Scientist: Which surface of this Planctomycetota sorbitol-6-phosphate 2-dehydrogenase does our 90-residue minibinder cover?
Target: MLDDYGGLDILVNAAGVAPPYALVDLPVEKWRLAVEVNLTGYFLMAKAAAKIMIAQRIGGSIINLSSKSGLDASKNNTPYNATKAGELHMARGWALELGPHNIRVNCVAPGNVFEGSKIWNPQYIKVCAKKHGIKPREVIPHYVGKTALNKEIKGADIADSIVFLCSDRARCITGQTLVTDAGQVMVR
Starting binder: MLDLRARRLSILVPVQVSGGDFPELVAEMLRFAIGEDDDLPPRRRRNVIRVFINFDGDDDDFDLELIEEIVRAIAERLGIPRVRFRRVRR

Colleague: An exposed strand and its flanking helices and loops. All structures and binding effects here are computed, not measured.

Scientist: Take the first trial. Binder Pro14 touches target Leu11, Asn13 and Met45, and Phe22 touches Leu44; Phe62 and Gly79 contribute little. Are P14A, F22L, F62D and G79R likely to hurt?

Colleague: No, predicted binding stays similar. Unlike proline, alanine has a backbone NH, and it hydrogen-bonds to target Val12, but contacts with target Val17 and Ala14 disappear elsewhere.

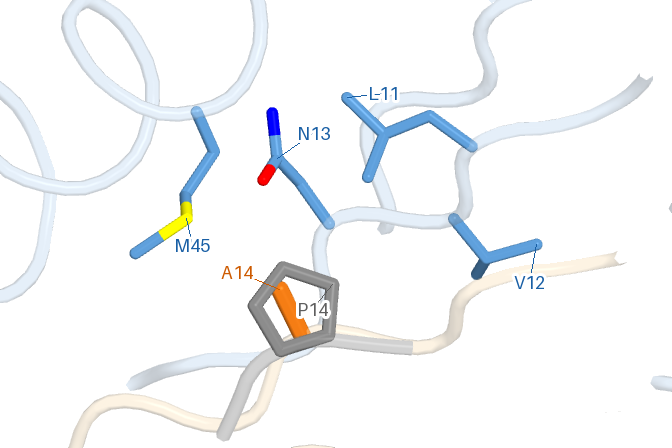
P14A beside target Leu11, Val12, Asn13 and Met45, with the old side chain gray, the new orange and the target blue. Throughout, dashed lines are the polar contacts of just the one model drawn; only those that persist from model to model count as bonds in the text.

Scientist: Binder Val17 grazes target Val37, Phe22 touches Leu44, Met29 touches Met45, and Glu36 is free. Do V17P, F22L, M29L and E36V improve binding?

Colleague: No, predicted binding is far worse. The binder shifts, losing a salt bridge to target Asp9. Proline may distort the loop following the binder's strand.

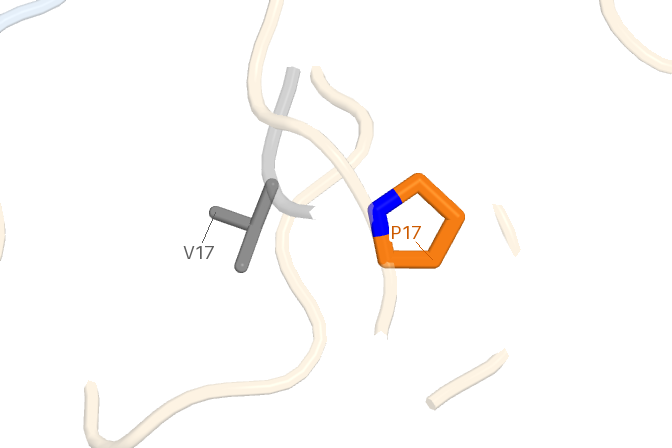
V17P, with the old binder overlaid on the new pose and no target residue near enough to draw.

Scientist: Binder Gln16 grazes target Ala15 and Val37. Does Q16F, with P14A, F22L and F62D again, hold on more tightly?

Colleague: Seemingly not; the predicted grip stays similar. The new ring rests on target Gly41 and Met45, without net benefit in this combination.

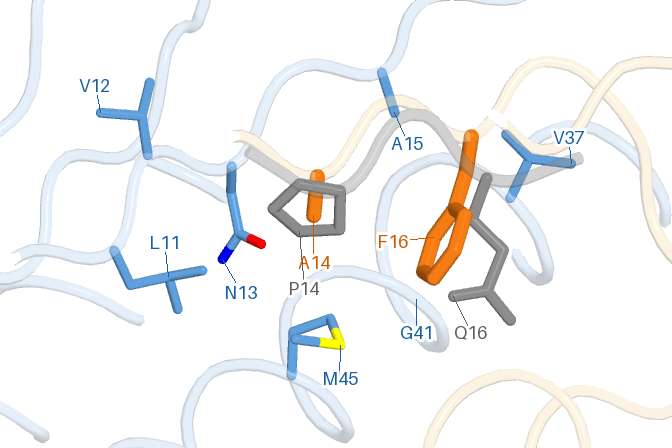
P14A and Q16F near target Val12, Gly41 and Met45.

Scientist: Binder Asp63 hydrogen-bonds to target Ser117, while Gln16, Val17 and Phe62 make only glancing contacts. Label Q16F, V17L, F62D and D63R: beneficial, detrimental or neutral?

Colleague: Beneficial, as predicted, making this the current lead. Binder Phe16 covers target Gly41 and Met45, Leu17 meets Ala15 and Gly16, and Asp62 meets Lys118. Added nonpolar packing may help, though Q16F and F62D also appeared in the previous trial.

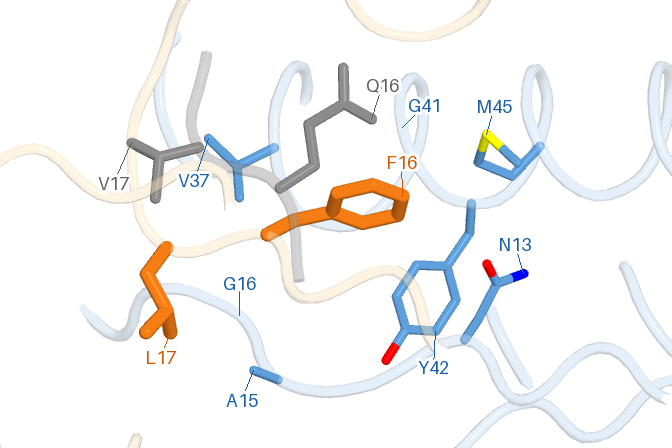
Q16F and V17L near target Ala15, Gly16, Gly41 and Met45.

Scientist: Binder Pro14 and Val26 touch target Met45, Phe22 covers Val37, and Arg77 pairs with Asp160. Say we engineered P14D, F22Y, V26I and R77Q. Gain, loss or no real change?

Colleague: A large predicted loss. The salt bridge goes, and aspartate puts a charge against target Met45, probably outweighing its added backbone bonds.

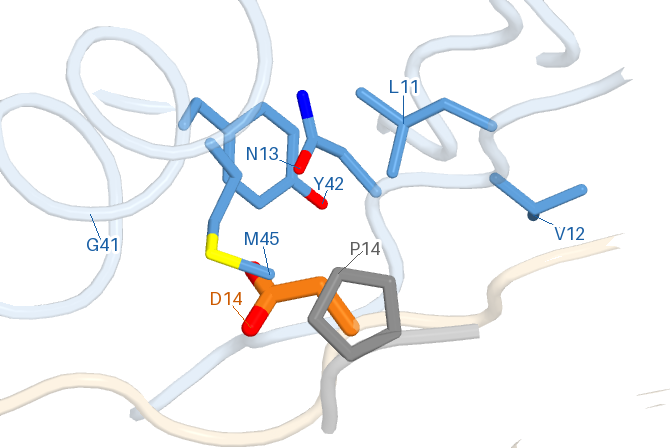
P14D near target Leu11, Asn13 and Met45.

Scientist: Binder Arg7 pairs with target Asp9, Ile11 touches Ile10, and Phe16 and Phe22 share Gly41. Are R7N, I11D, F16Y and F22Y harmful or helpful?

Colleague: Very harmful, the prediction says. The binder shifts, and its positions 7, 11 and 16 lose contact. Aspartate and tyrosine's hydroxyl may suit these nonpolar sites poorly.

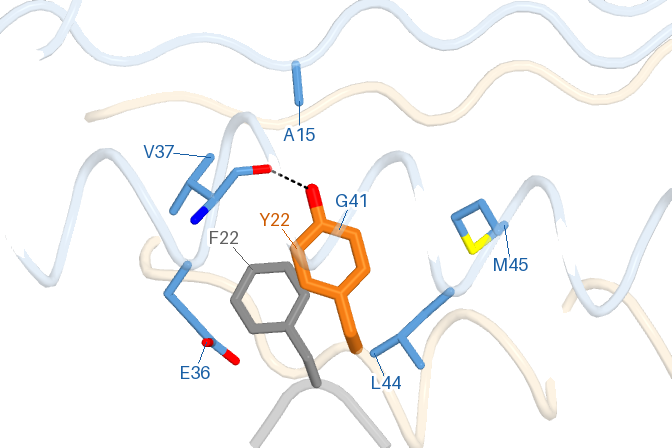
F22Y near target Val37, Gly41 and Met45.

Scientist: Binder Leu12 and Pro14 touch target Leu11, Leu30 touches Ala48, and Asp60 is free. Might L12F, P14A, L30T and D60G hurt?

Colleague: No, they should help, and this becomes the current lead. Binder Phe12 reaches target Met45, Ala14 bonds to Val12's backbone, and Thr30 keeps the Ala48 contact. Better packing around the paired strands is plausible, though no change is isolated.

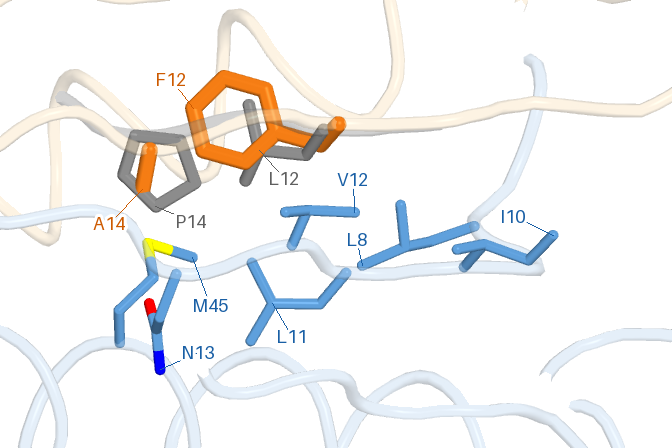
P14A and L12F near target Leu11, Val12 and Met45.

Scientist: Binder Phe12 touches target Met45, Phe22 Val37, Pro23 Leu44, and Ile34 Tyr5 and Ile52. Do F12L, F22L, P23E and I34T improve binding?

Colleague: No, predicted binding worsens. Binder Leu12 retreats to target Leu11, while positions 23 and 34 largely disengage, suggesting that nonpolar coverage matters.

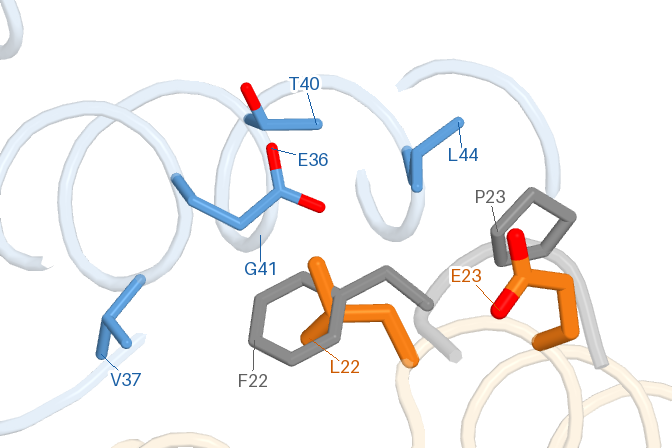
F22L and P23E near target Glu36, Val37 and Leu44.

Scientist: Binder Leu4 touches target Cys166, Asp62 and Glu69 hydrogen-bond to Ile119 and Gly155, and Ala73 touches Ala156. Do L4F, D62S, E69K and A73E tighten the grip?

Colleague: Seemingly not; it is predicted to stay similar. Binder positions 4 and 73 keep their partners, and Lys69's new salt bridge to target Glu115 may offset the lost hydrogen bonds.

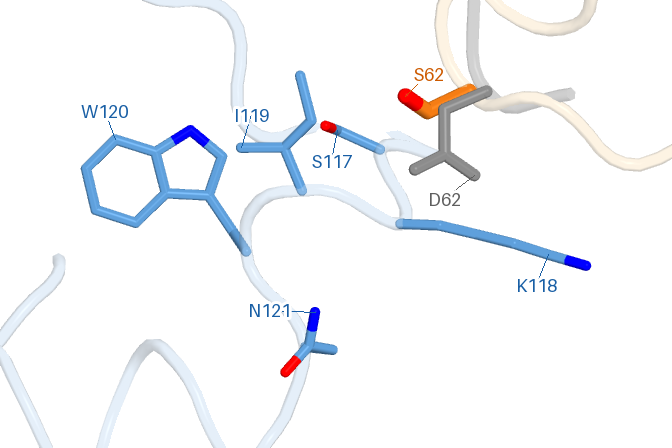
D62S near target Ser117, Lys118 and Ile119.

Scientist: Binder Val15 grazes target Ala14, Glu36 bonds to Tyr5, Arg46 holds Gly6 and Asp9, and Leu66 touches Val113. Which label fits V15T, E36D, R46A and L66D?

Colleague: Strongly detrimental, by prediction. Binder Thr15 and Asp66 find backbone hydrogen bonds, but positions 36 and 46 detach and the binder shifts. Those polar anchors may keep it aligned.

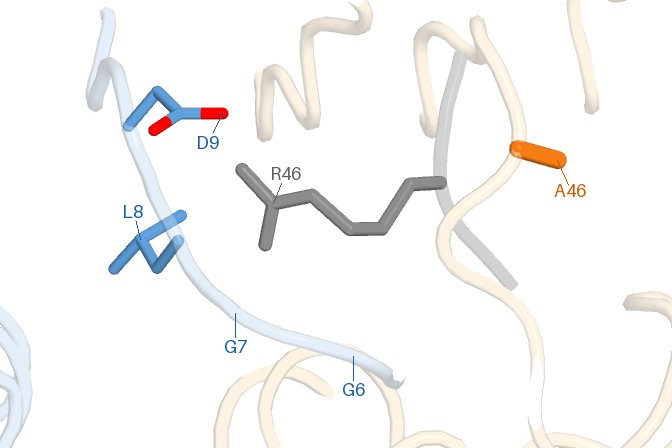
R46A near target Gly6 and Asp9.

Scientist: Binder Ala14 touches target Met45, Asp62 and Glu65 engage Lys118, and Arg63 bonds to Gly16. Gain, loss or no real change for A14L, D62E, R63L and E65R?

Colleague: A large predicted loss. Binder positions 63 and 65 lose their polar bonds, and Phe16 leaves target Met45, perhaps crowded out by Leu14.

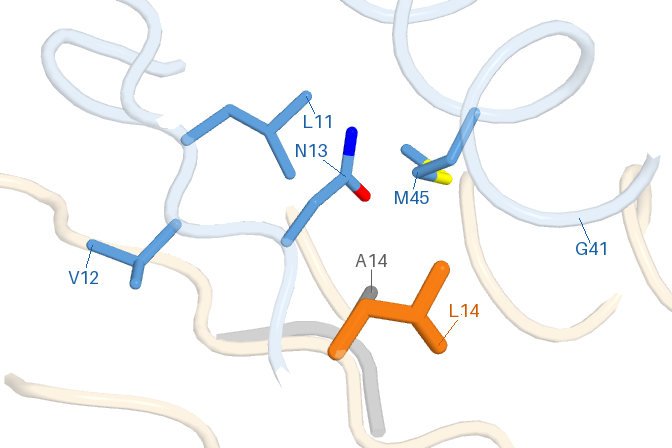
A14L near target Leu11, Gly41 and Met45.

Scientist: Binder Phe16 spans target Val37, Gly41, Tyr42 and Met45; Pro23 touches Leu44, Ile34 Ile52, and Leu78 Val163. Are F16L, P23V, I34H and L78Y harmful or helpful?

Colleague: Harmful, the prediction suggests. Binder Tyr78 keeps its partner, but positions 23 and 34 disengage. Leu16 misses target Val37 and Met45, probably being too small.

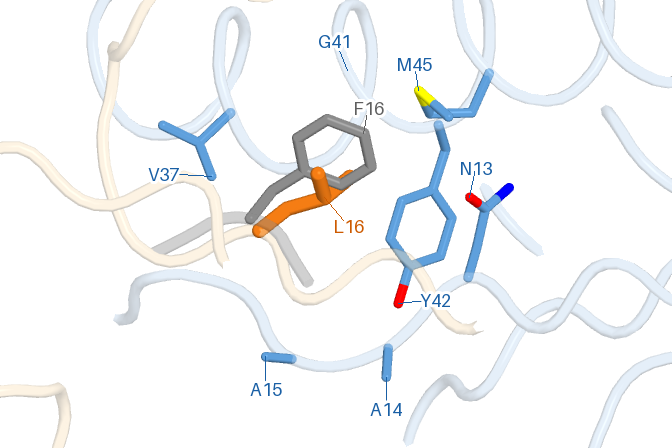
F16L near target Val37, Gly41, Tyr42 and Met45.

Scientist: Binder Leu9 and Arg46 contact target Asp9, Phe16 fills its pocket, and Arg63 bonds to Gly16. Are L9I, F16Y, R46E and R63K likely to hurt?

Colleague: Yes, predicted binding falls sharply. The binder shifts, its Tyr16 scarcely makes contact, and its Glu46 makes none, plausibly repelled by target Asp9.

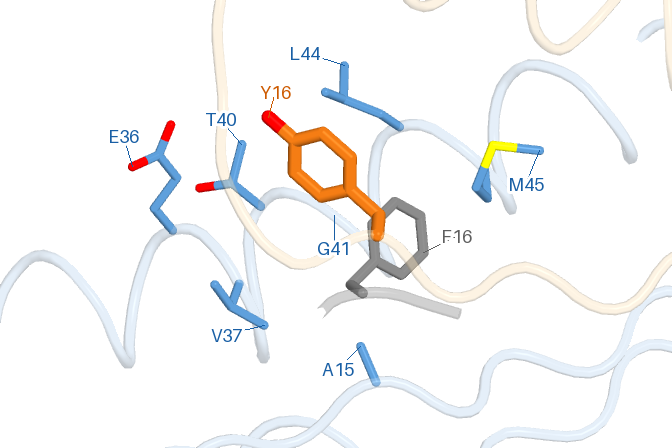
F16Y near target Ala15, Val37 and Met45.

Scientist: Binder Leu2 and Arg8 graze the target, Ser10 bonds to target Gly7, and Phe16 remains in its pocket. Do L2W, R8H, S10V and F16M improve binding?

Colleague: No, predicted binding worsens. Binder Val10 lacks the hydroxyl for that bond, and Met16 misses target Val37 and Tyr42. Either could contribute.

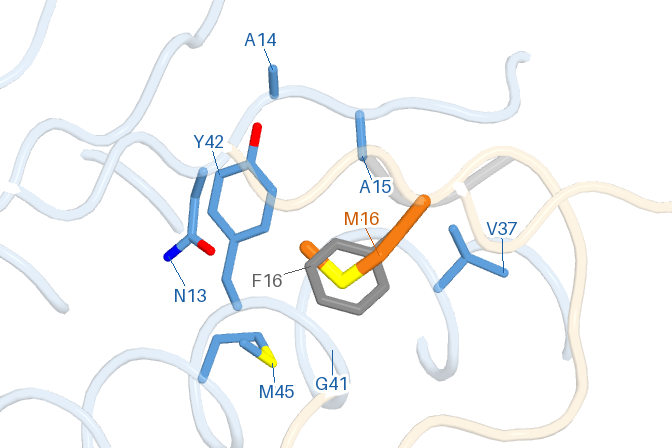
F16M near target Val37, Gly41, Tyr42 and Met45.

Scientist: Binder Leu9 touches target Asp9, Phe12 Met45 and Phe22 Val37, while Arg63 bonds to Gly16. Do L9P, F12L, F22L and R63D hold on more tightly?

Colleague: Seemingly not; the predicted grip loosens. The Gly16 bond goes, and both leucines abandon those partners, again suggesting that the rings fit better.

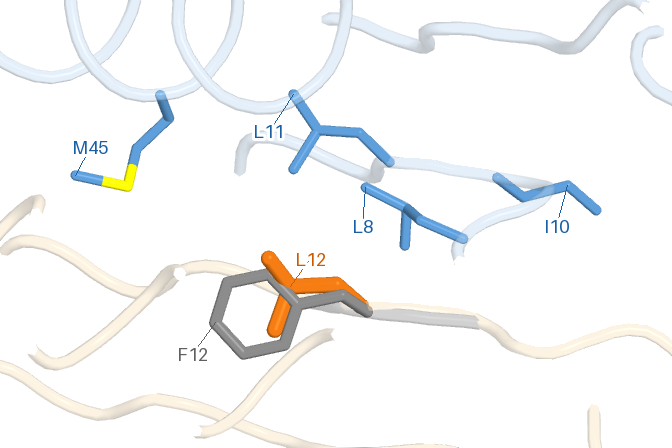
F12L near target Leu11 and Met45.

Scientist: Binder Arg45 and Asp62 bond to target Asp4 and Ile119, Leu66 touches Val113, and Arg77 pairs with Asp160. Which label fits R45Y, D62N, L66I and R77E?

Colleague: Detrimental, by prediction. Binder Ile66 keeps its partner, but both hydrogen bonds vanish, and Glu77 probably repels target Asp160.

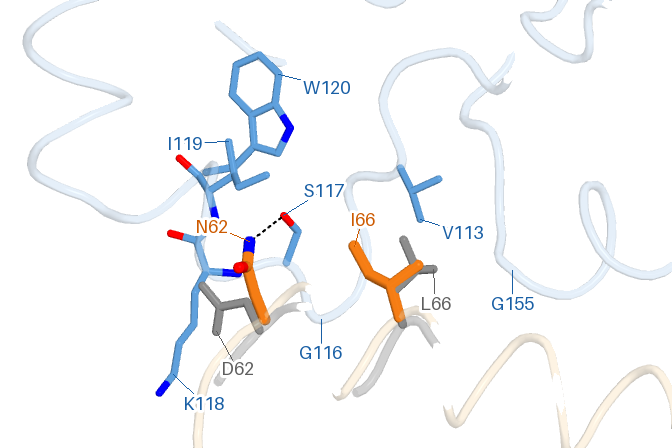
D62N and L66I near target Val113, Lys118 and Ile119.

Scientist: Which design comes out best overall?

Colleague: The current lead, carrying L12F, P14A, Q16F, V17L, L30T, D60G, F62D and D63R. It is predicted to bind far better than the start, with a confidently modelled interface.
Final binder: MLDLRARRLSIFVAVFLSGGDFPELVAEMTRFAIGEDDDLPPRRRRNVIRVFINFDGDDGDDRLELIEEIVRAIAERLGIPRVRFRRVRR

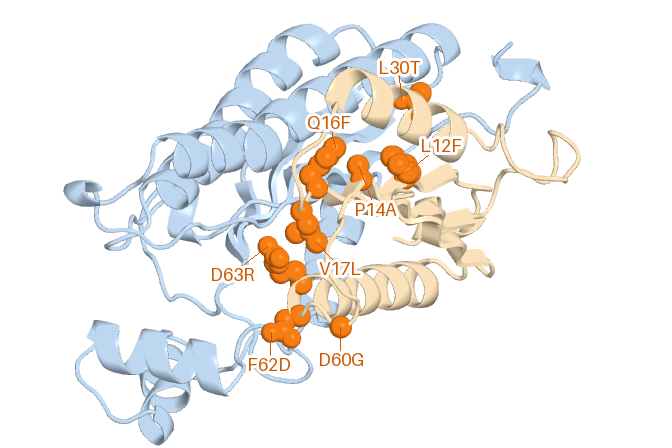
The final complex, with the target pale blue, the binder pale orange and changed side chains as orange spheres.

Scientist: So what does this target want?

Colleague: The predictions favor a binder strand paired with target Asp9 through Ala14, with small alanine at binder position 14 and phenylalanines at 12, 16 and 22 covering the helix bearing target Val37, Gly41 and Met45. Binder Pro23 and Ile34 extend that nonpolar cover, while Ile70, Ile74 and Leu78 pack around target Ala159 and Val163. Around the edges, they favor binder Arg46 and Arg77 opposite target Asp9 and Asp160, Arg63 by Gly16, and Glu65 by Lys118.

They disfavor charge or bulk at binder position 14, tyrosine at 16 or 22, smaller side chains at 16, and acids facing the target's aspartates. Since changes always came in groups, each individual preference remains an inference.